Mutations in a nanobody modelled against FraH

The target was the protein FraH from cyanobacteria (Cyanophyceae), possibly represented here by a single domain. Its binding site combined largely hydrophobic β-strands with neighboring loops that carried acidic side chains. All structures were computed, and outcomes reflect predictions rather than measured affinities.

Target sequence: MEMPQGLEIIHIGKPNEQIPPDLDVSGLPDADVVSRIHADIRNEAGIFYIEDVGSSNGTYINYNALSPGNRHRLRPGDRISLGKGDLVTFIFQLS

Starting nanobody sequence: QVQLVESGGGSAQPGGSLRLSCAVSGSKNKNALFGWFRQAPGKQRELVARILRGIILLNYADSVKGRFTISRDNGWNTVYLQSNSLKPEDSAVYYCNVREKNPKTGKTIRYWGQGTQVTVSS

Residues are numbered sequentially along each chain, not by an antibody scheme. All mutations were in the nanobody. Each round was built on and compared with the reference, the best design up to that point.

Round 1 introduced I55L/L58N in CDR2. I55 had packed against target I10, I41, F48 and F92, while L58 had formed a backbone hydrogen bond with target I91 and touched Q93. The pair made predicted binding weaker. No reliable pose emerged. Leucine's different branching may have fitted the hydrophobic patch poorly, or asparagine may have disfavored strand pairing.

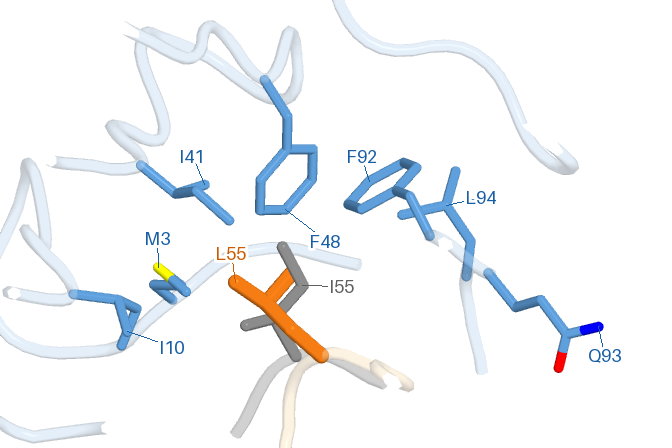
I55L near target I10, I41, F48 and F92, with the old side chain in gray, the new in orange and target residues in blue. Throughout, dashed lines are the polar contacts of just the one model drawn; the text goes by what most predictions agree on, which may be fewer bonds.

Round 2 tested L58F/K101P. L58 lay along target I91 and Q93, and K101 in CDR3 made a salt bridge with target D22 and a hydrogen bond to the P20 backbone. All told, the variant was predicted to bind more weakly. Its placement was uncertain. Proline could not supply lysine's charge and would constrain the loop, although the bulkier F58 may also have contributed.

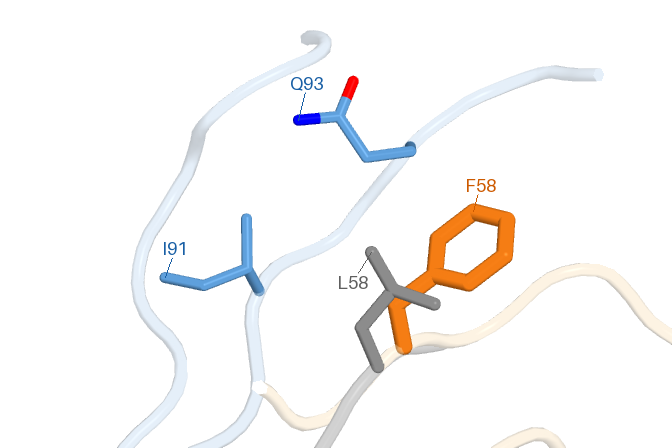
L58F beside target I91 and Q93.

Round 3 combined N59H/G106P. N59 in CDR2 had hydrogen-bonded to the backbone of target T89 and packed on F90, while G106 in CDR3 only grazed target P20. The predicted effect on binding, judged against the reference, was roughly neutral. H59 kept asparagine's contacts and reached target L28, and P106 rested on P20. The added packing brought no evident benefit, and neither mutation was kept.

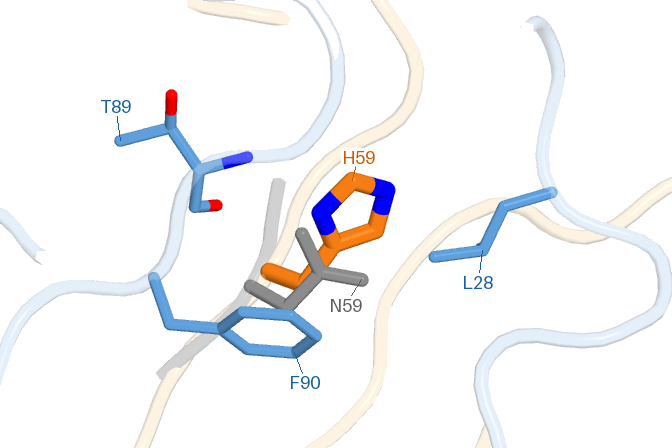
N59H with target L28, T89 and F90.

Round 4 made K30R/N31I in CDR1, where the original residues had only brushed target P4 and D22, respectively. These mutations weakened predicted binding. The complex could not be modelled with confidence. One possible cost was placing a hydrophobic isoleucine beside the target's D22 carboxylate.

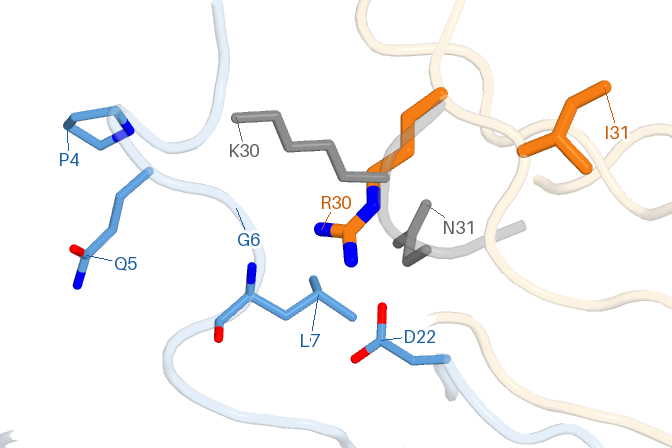
K30R/N31I near target P4, L7 and D22, with the variant laid onto the earlier design's pose.

Round 5 tested L33F/I56V. L33 in CDR1 had packed on target L23, and I56 in CDR2 had paired with the backbone of target Q93 and touched Q93 and S95. Overall, the variant was expected to bind more weakly. It had no dependable pose. Phenylalanine may have been too bulky beside L23, but an effect of shortening residue 56 could not be excluded.

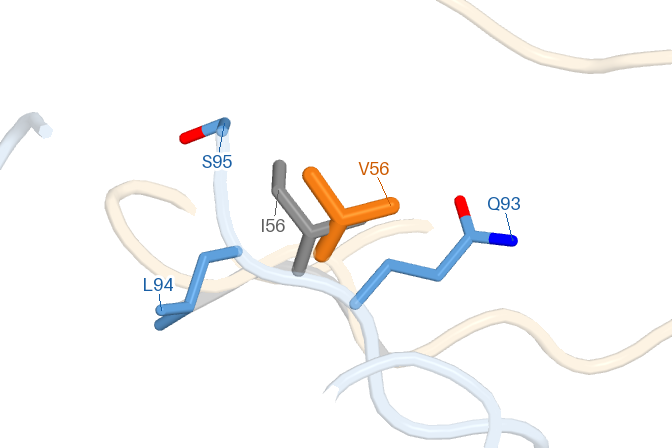
I56V alongside target Q93, L94 and S95.

Round 6 introduced K30R/L52F. K30 lay at the margin near target P4, and L52 in CDR2 packed on target I10. The predicted effect relative to the reference was an improvement. R30 formed a salt bridge with target E8, and F52 extended from I10 to target D22 and L23. Nanobody T108 also gained a hydrogen bond to target D24. The ring plausibly filled space between strand and loop, though its contribution was not separated from arginine's. This variant became the reference.

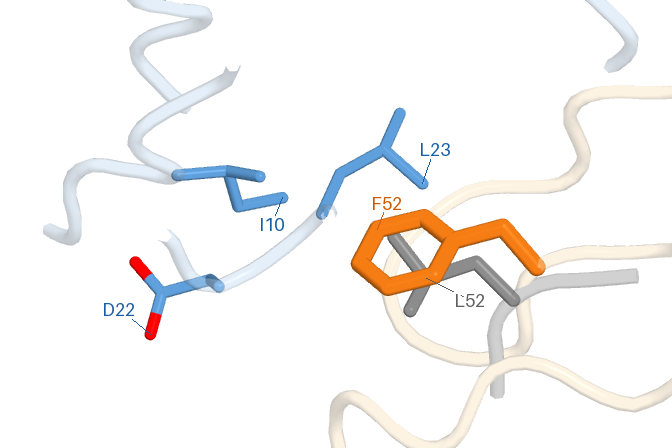
L52F with target I10, D22 and L23.

Round 7 tested L58Y/K101L. L58 still adjoined target I91 and Q93, and K101 engaged target P20 and D22. The pair made predicted binding much weaker. No credible pose was obtained. As in round 2, an aromatic residue at 58 accompanied loss of the charge at 101, so crowding and a missing salt bridge both remained possible causes.

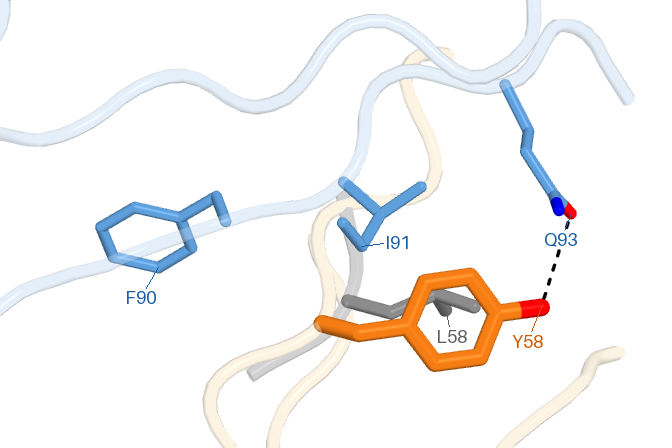
L58Y next to target F90, I91 and Q93.

Round 8 combined F52H/I55L. F52 had covered target I10, D22 and L23, and I55 occupied the patch around target F48 and F92. Taken together, the changes gave a variant predicted to bind far more weakly. Its position on the target was unresolved. Histidine's smaller, more polar ring probably suited I10 and L23 less well, and I55L had now appeared in two unfavorable pairs.

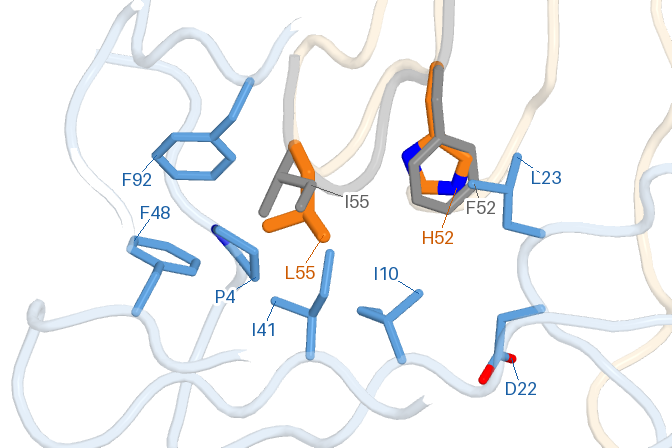
F52H/I55L among target I10, D22, L23, F48 and F92.

Round 9 made I56T/I109L. I56 had contacted target Q93 and S95, whereas I109 in CDR3 had no persistent target contact. The predicted effect on binding was a large improvement over the reference. T56 kept the backbone bond and packing with Q93 but no longer touched S95, and L109 remained out of contact. Nanobody T108 gained packing on target D24, while the R30 salt bridge and the packing of L33 on target L23 and R50 on target L28 disappeared. These contacts did not explain the gain. Threonine, polar yet favorable in strands, may have suited the surroundings of Q93, or L109 may have acted through loop shape. Both mutations were carried forward.

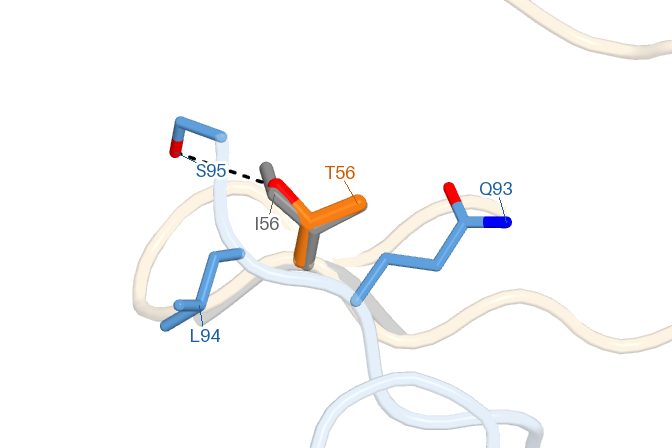
I56T alongside target Q93, L94 and S95.

Round 10 tested L57F/R110E. L57 in CDR2 had packed on target F90 and F92, and R110 in CDR3 had hydrogen-bonded to target S26. These mutations greatly weakened predicted binding. F57 additionally reached target L23, I41 and I80, but E110 made no lasting contact, and nanobody T108 lost its packing on target D24. A carboxylate near this acidic loop was probably unfavorable, and the larger ring may have crowded the hydrophobic patch.

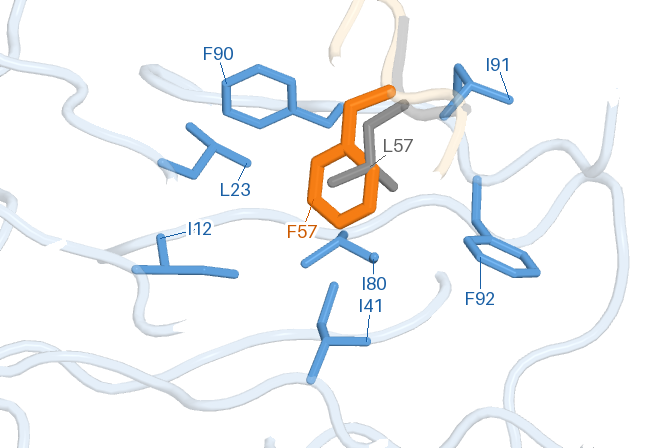
L57F among target L23, I41, I80, F90 and F92.

Round 11 introduced R99L/G106N in CDR3. R99 had formed a salt bridge with target D24 and hydrogen bonds to the D24 and S26 backbones, while G106 lay loosely against target P20. On balance, the variant was expected to bind much more weakly. L99 lost those interactions, N106 remained marginal, and nanobody K101 shifted its backbone hydrogen bond from target P20 to P21. Loss of arginine's charge and hydrogen-bond donors was the likeliest explanation.

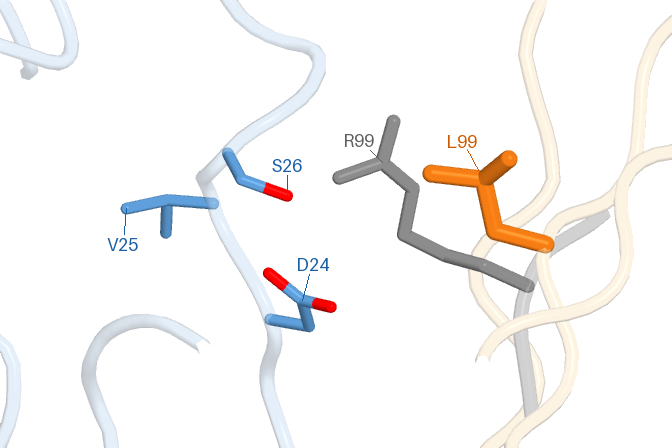
R99L facing target D24, V25 and S26.

Round 12 combined F52I/G106L. F52 spanned target I10, D22 and L23, and G106 made little contact with target P20. The predicted effect, measured against no standard but the reference, was a large reduction in binding. No pose could be assigned reliably. Isoleucine presumably could not cover the same surface as the ring, though leucine at 106 may also have disturbed CDR3.

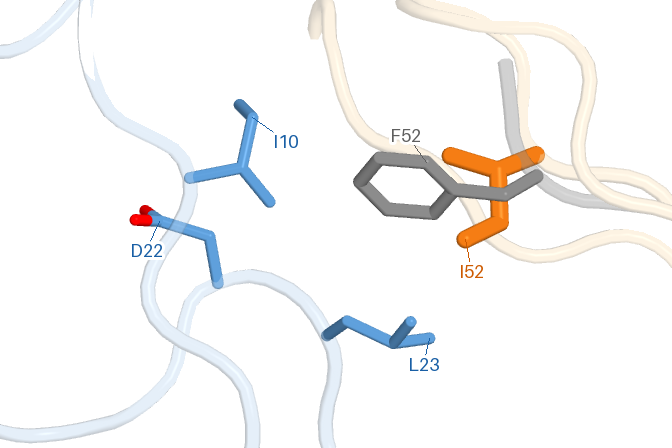
F52I with target I10, D22 and L23.

Round 13 tested N59R/T108F. N59 had hydrogen-bonded to the target T89 backbone and packed on F90, and T108 in CDR3 had hydrogen-bonded to target D24. The pair made predicted binding much weaker. R59 packed on target L28 and F90, and F108 on target P21, D22 and D24, but both hydrogen bonds were gone. Nanobody R99 also lost its bond to the D24 backbone. Broader packing apparently did not compensate for these polar contacts.

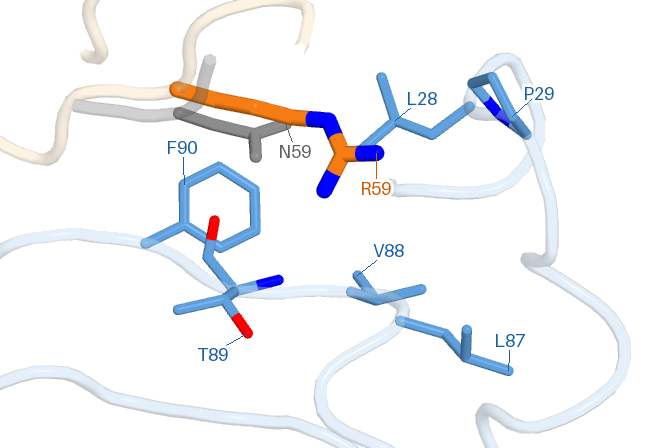
N59R near target L28, T89 and F90.

Round 14 made N31K/I55V. N31 by then packed on target D22, and I55 on target I10, I41, F48 and F92. All told, the variant was predicted to bind more strongly. K31 formed a salt bridge with D22, hydrogen-bonded to the target I9 backbone and packed on L7. V55 kept isoleucine's contacts except I41, and nanobody L33 regained target L23. Lysine plausibly complemented the acidic loop, while valine preserved the β-branching that leucine lacked. The pair was adopted, with its individual contributions unresolved.

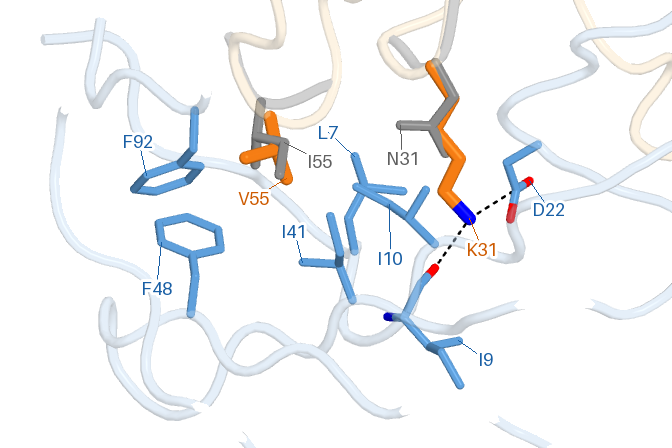
N31K/I55V with target L7, I9, I10, D22, F48 and F92.

Round 15 tested L33F/L57F. L33 packed on target L23, and L57 on target I41, F90 and F92. Relative to the reference, the predicted effect was a large loss of binding. Both rings touched L23, and F57 reached target I80 and I91 but left F92. Nanobody N59 lost its bond to target T89, and framework L47 lost target L28. Each mutation had appeared in an unfavorable pair before, suggesting that extra bulk here displaced neighboring contacts.

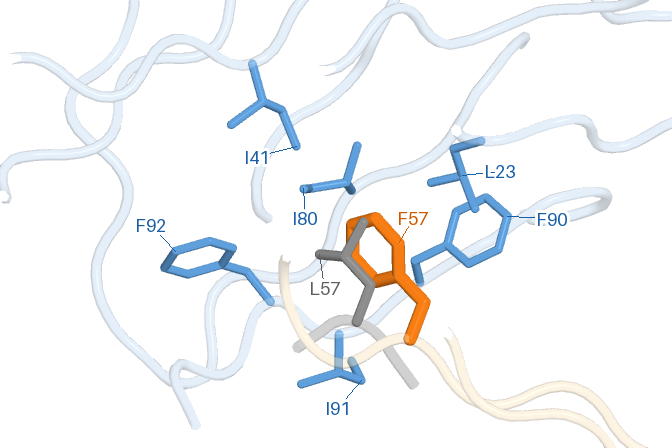
L57F among target L23, I41, I80, F90, I91 and F92.

Round 16 introduced R30V/F52Y. R30 only skimmed target P4 and L7, and F52 packed on target I10, D22 and L23. These mutations made predicted binding far weaker. V30 had no sustained contact. Y52 retained phenylalanine's partners, but nanobody L33, L47 and V55 lost their packing on target L23, L28 and I10, respectively. The added hydroxyl may have shifted the interface, or valine may have altered CDR1.

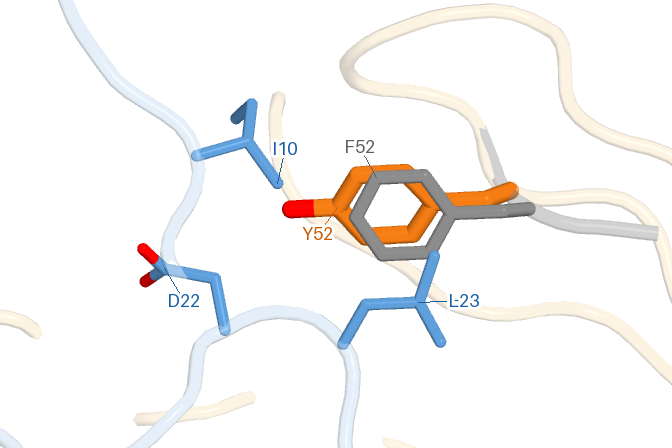
F52Y with target I10, D22 and L23.

The best design was the round 14 variant, which carried K30R/N31K/L52F/I55V/I56T/I109L. Its interface was modelled with confidence, and it was predicted to bind far more strongly than the starting nanobody.

Final nanobody sequence: QVQLVESGGGSAQPGGSLRLSCAVSGSKNRKALFGWFRQAPGKQRELVARIFRGVTLLNYADSVKGRFTISRDNGWNTVYLQSNSLKPEDSAVYYCNVREKNPKTGKTLRYWGQGTQVTVSS

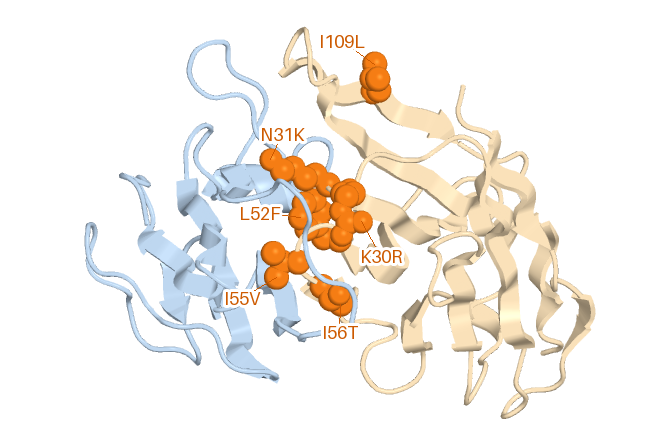
The final complex, with the target in pale blue, the nanobody in pale orange and side chains that differ from the start as orange spheres.

Because mutations came in pairs, individual preferences remained inferences. On the target's hydrophobic face, the predictions favored closely fitted nanobody side chains: phenylalanine at 52 against I10 and L23, a small β-branched residue at 55 against F48 and F92, and leucines at 33, 47 and 57. They also favored backbone pairing of nanobody T56 and L58 with target Q93 and I91, and a compact donor at 59, asparagine or histidine, for the T89 backbone.

Along the target's acidic loop, the predictions favored positive charges and hydrogen-bond donors, with nanobody K31 and K101 facing D22, and R99, T108 and R110 facing D24 and S26. They disfavored variants that removed these groups, replaced F52 with histidine, isoleucine or tyrosine, put leucine at 55, or placed aromatic rings at 33, 57 or 58, even where a ring added contacts.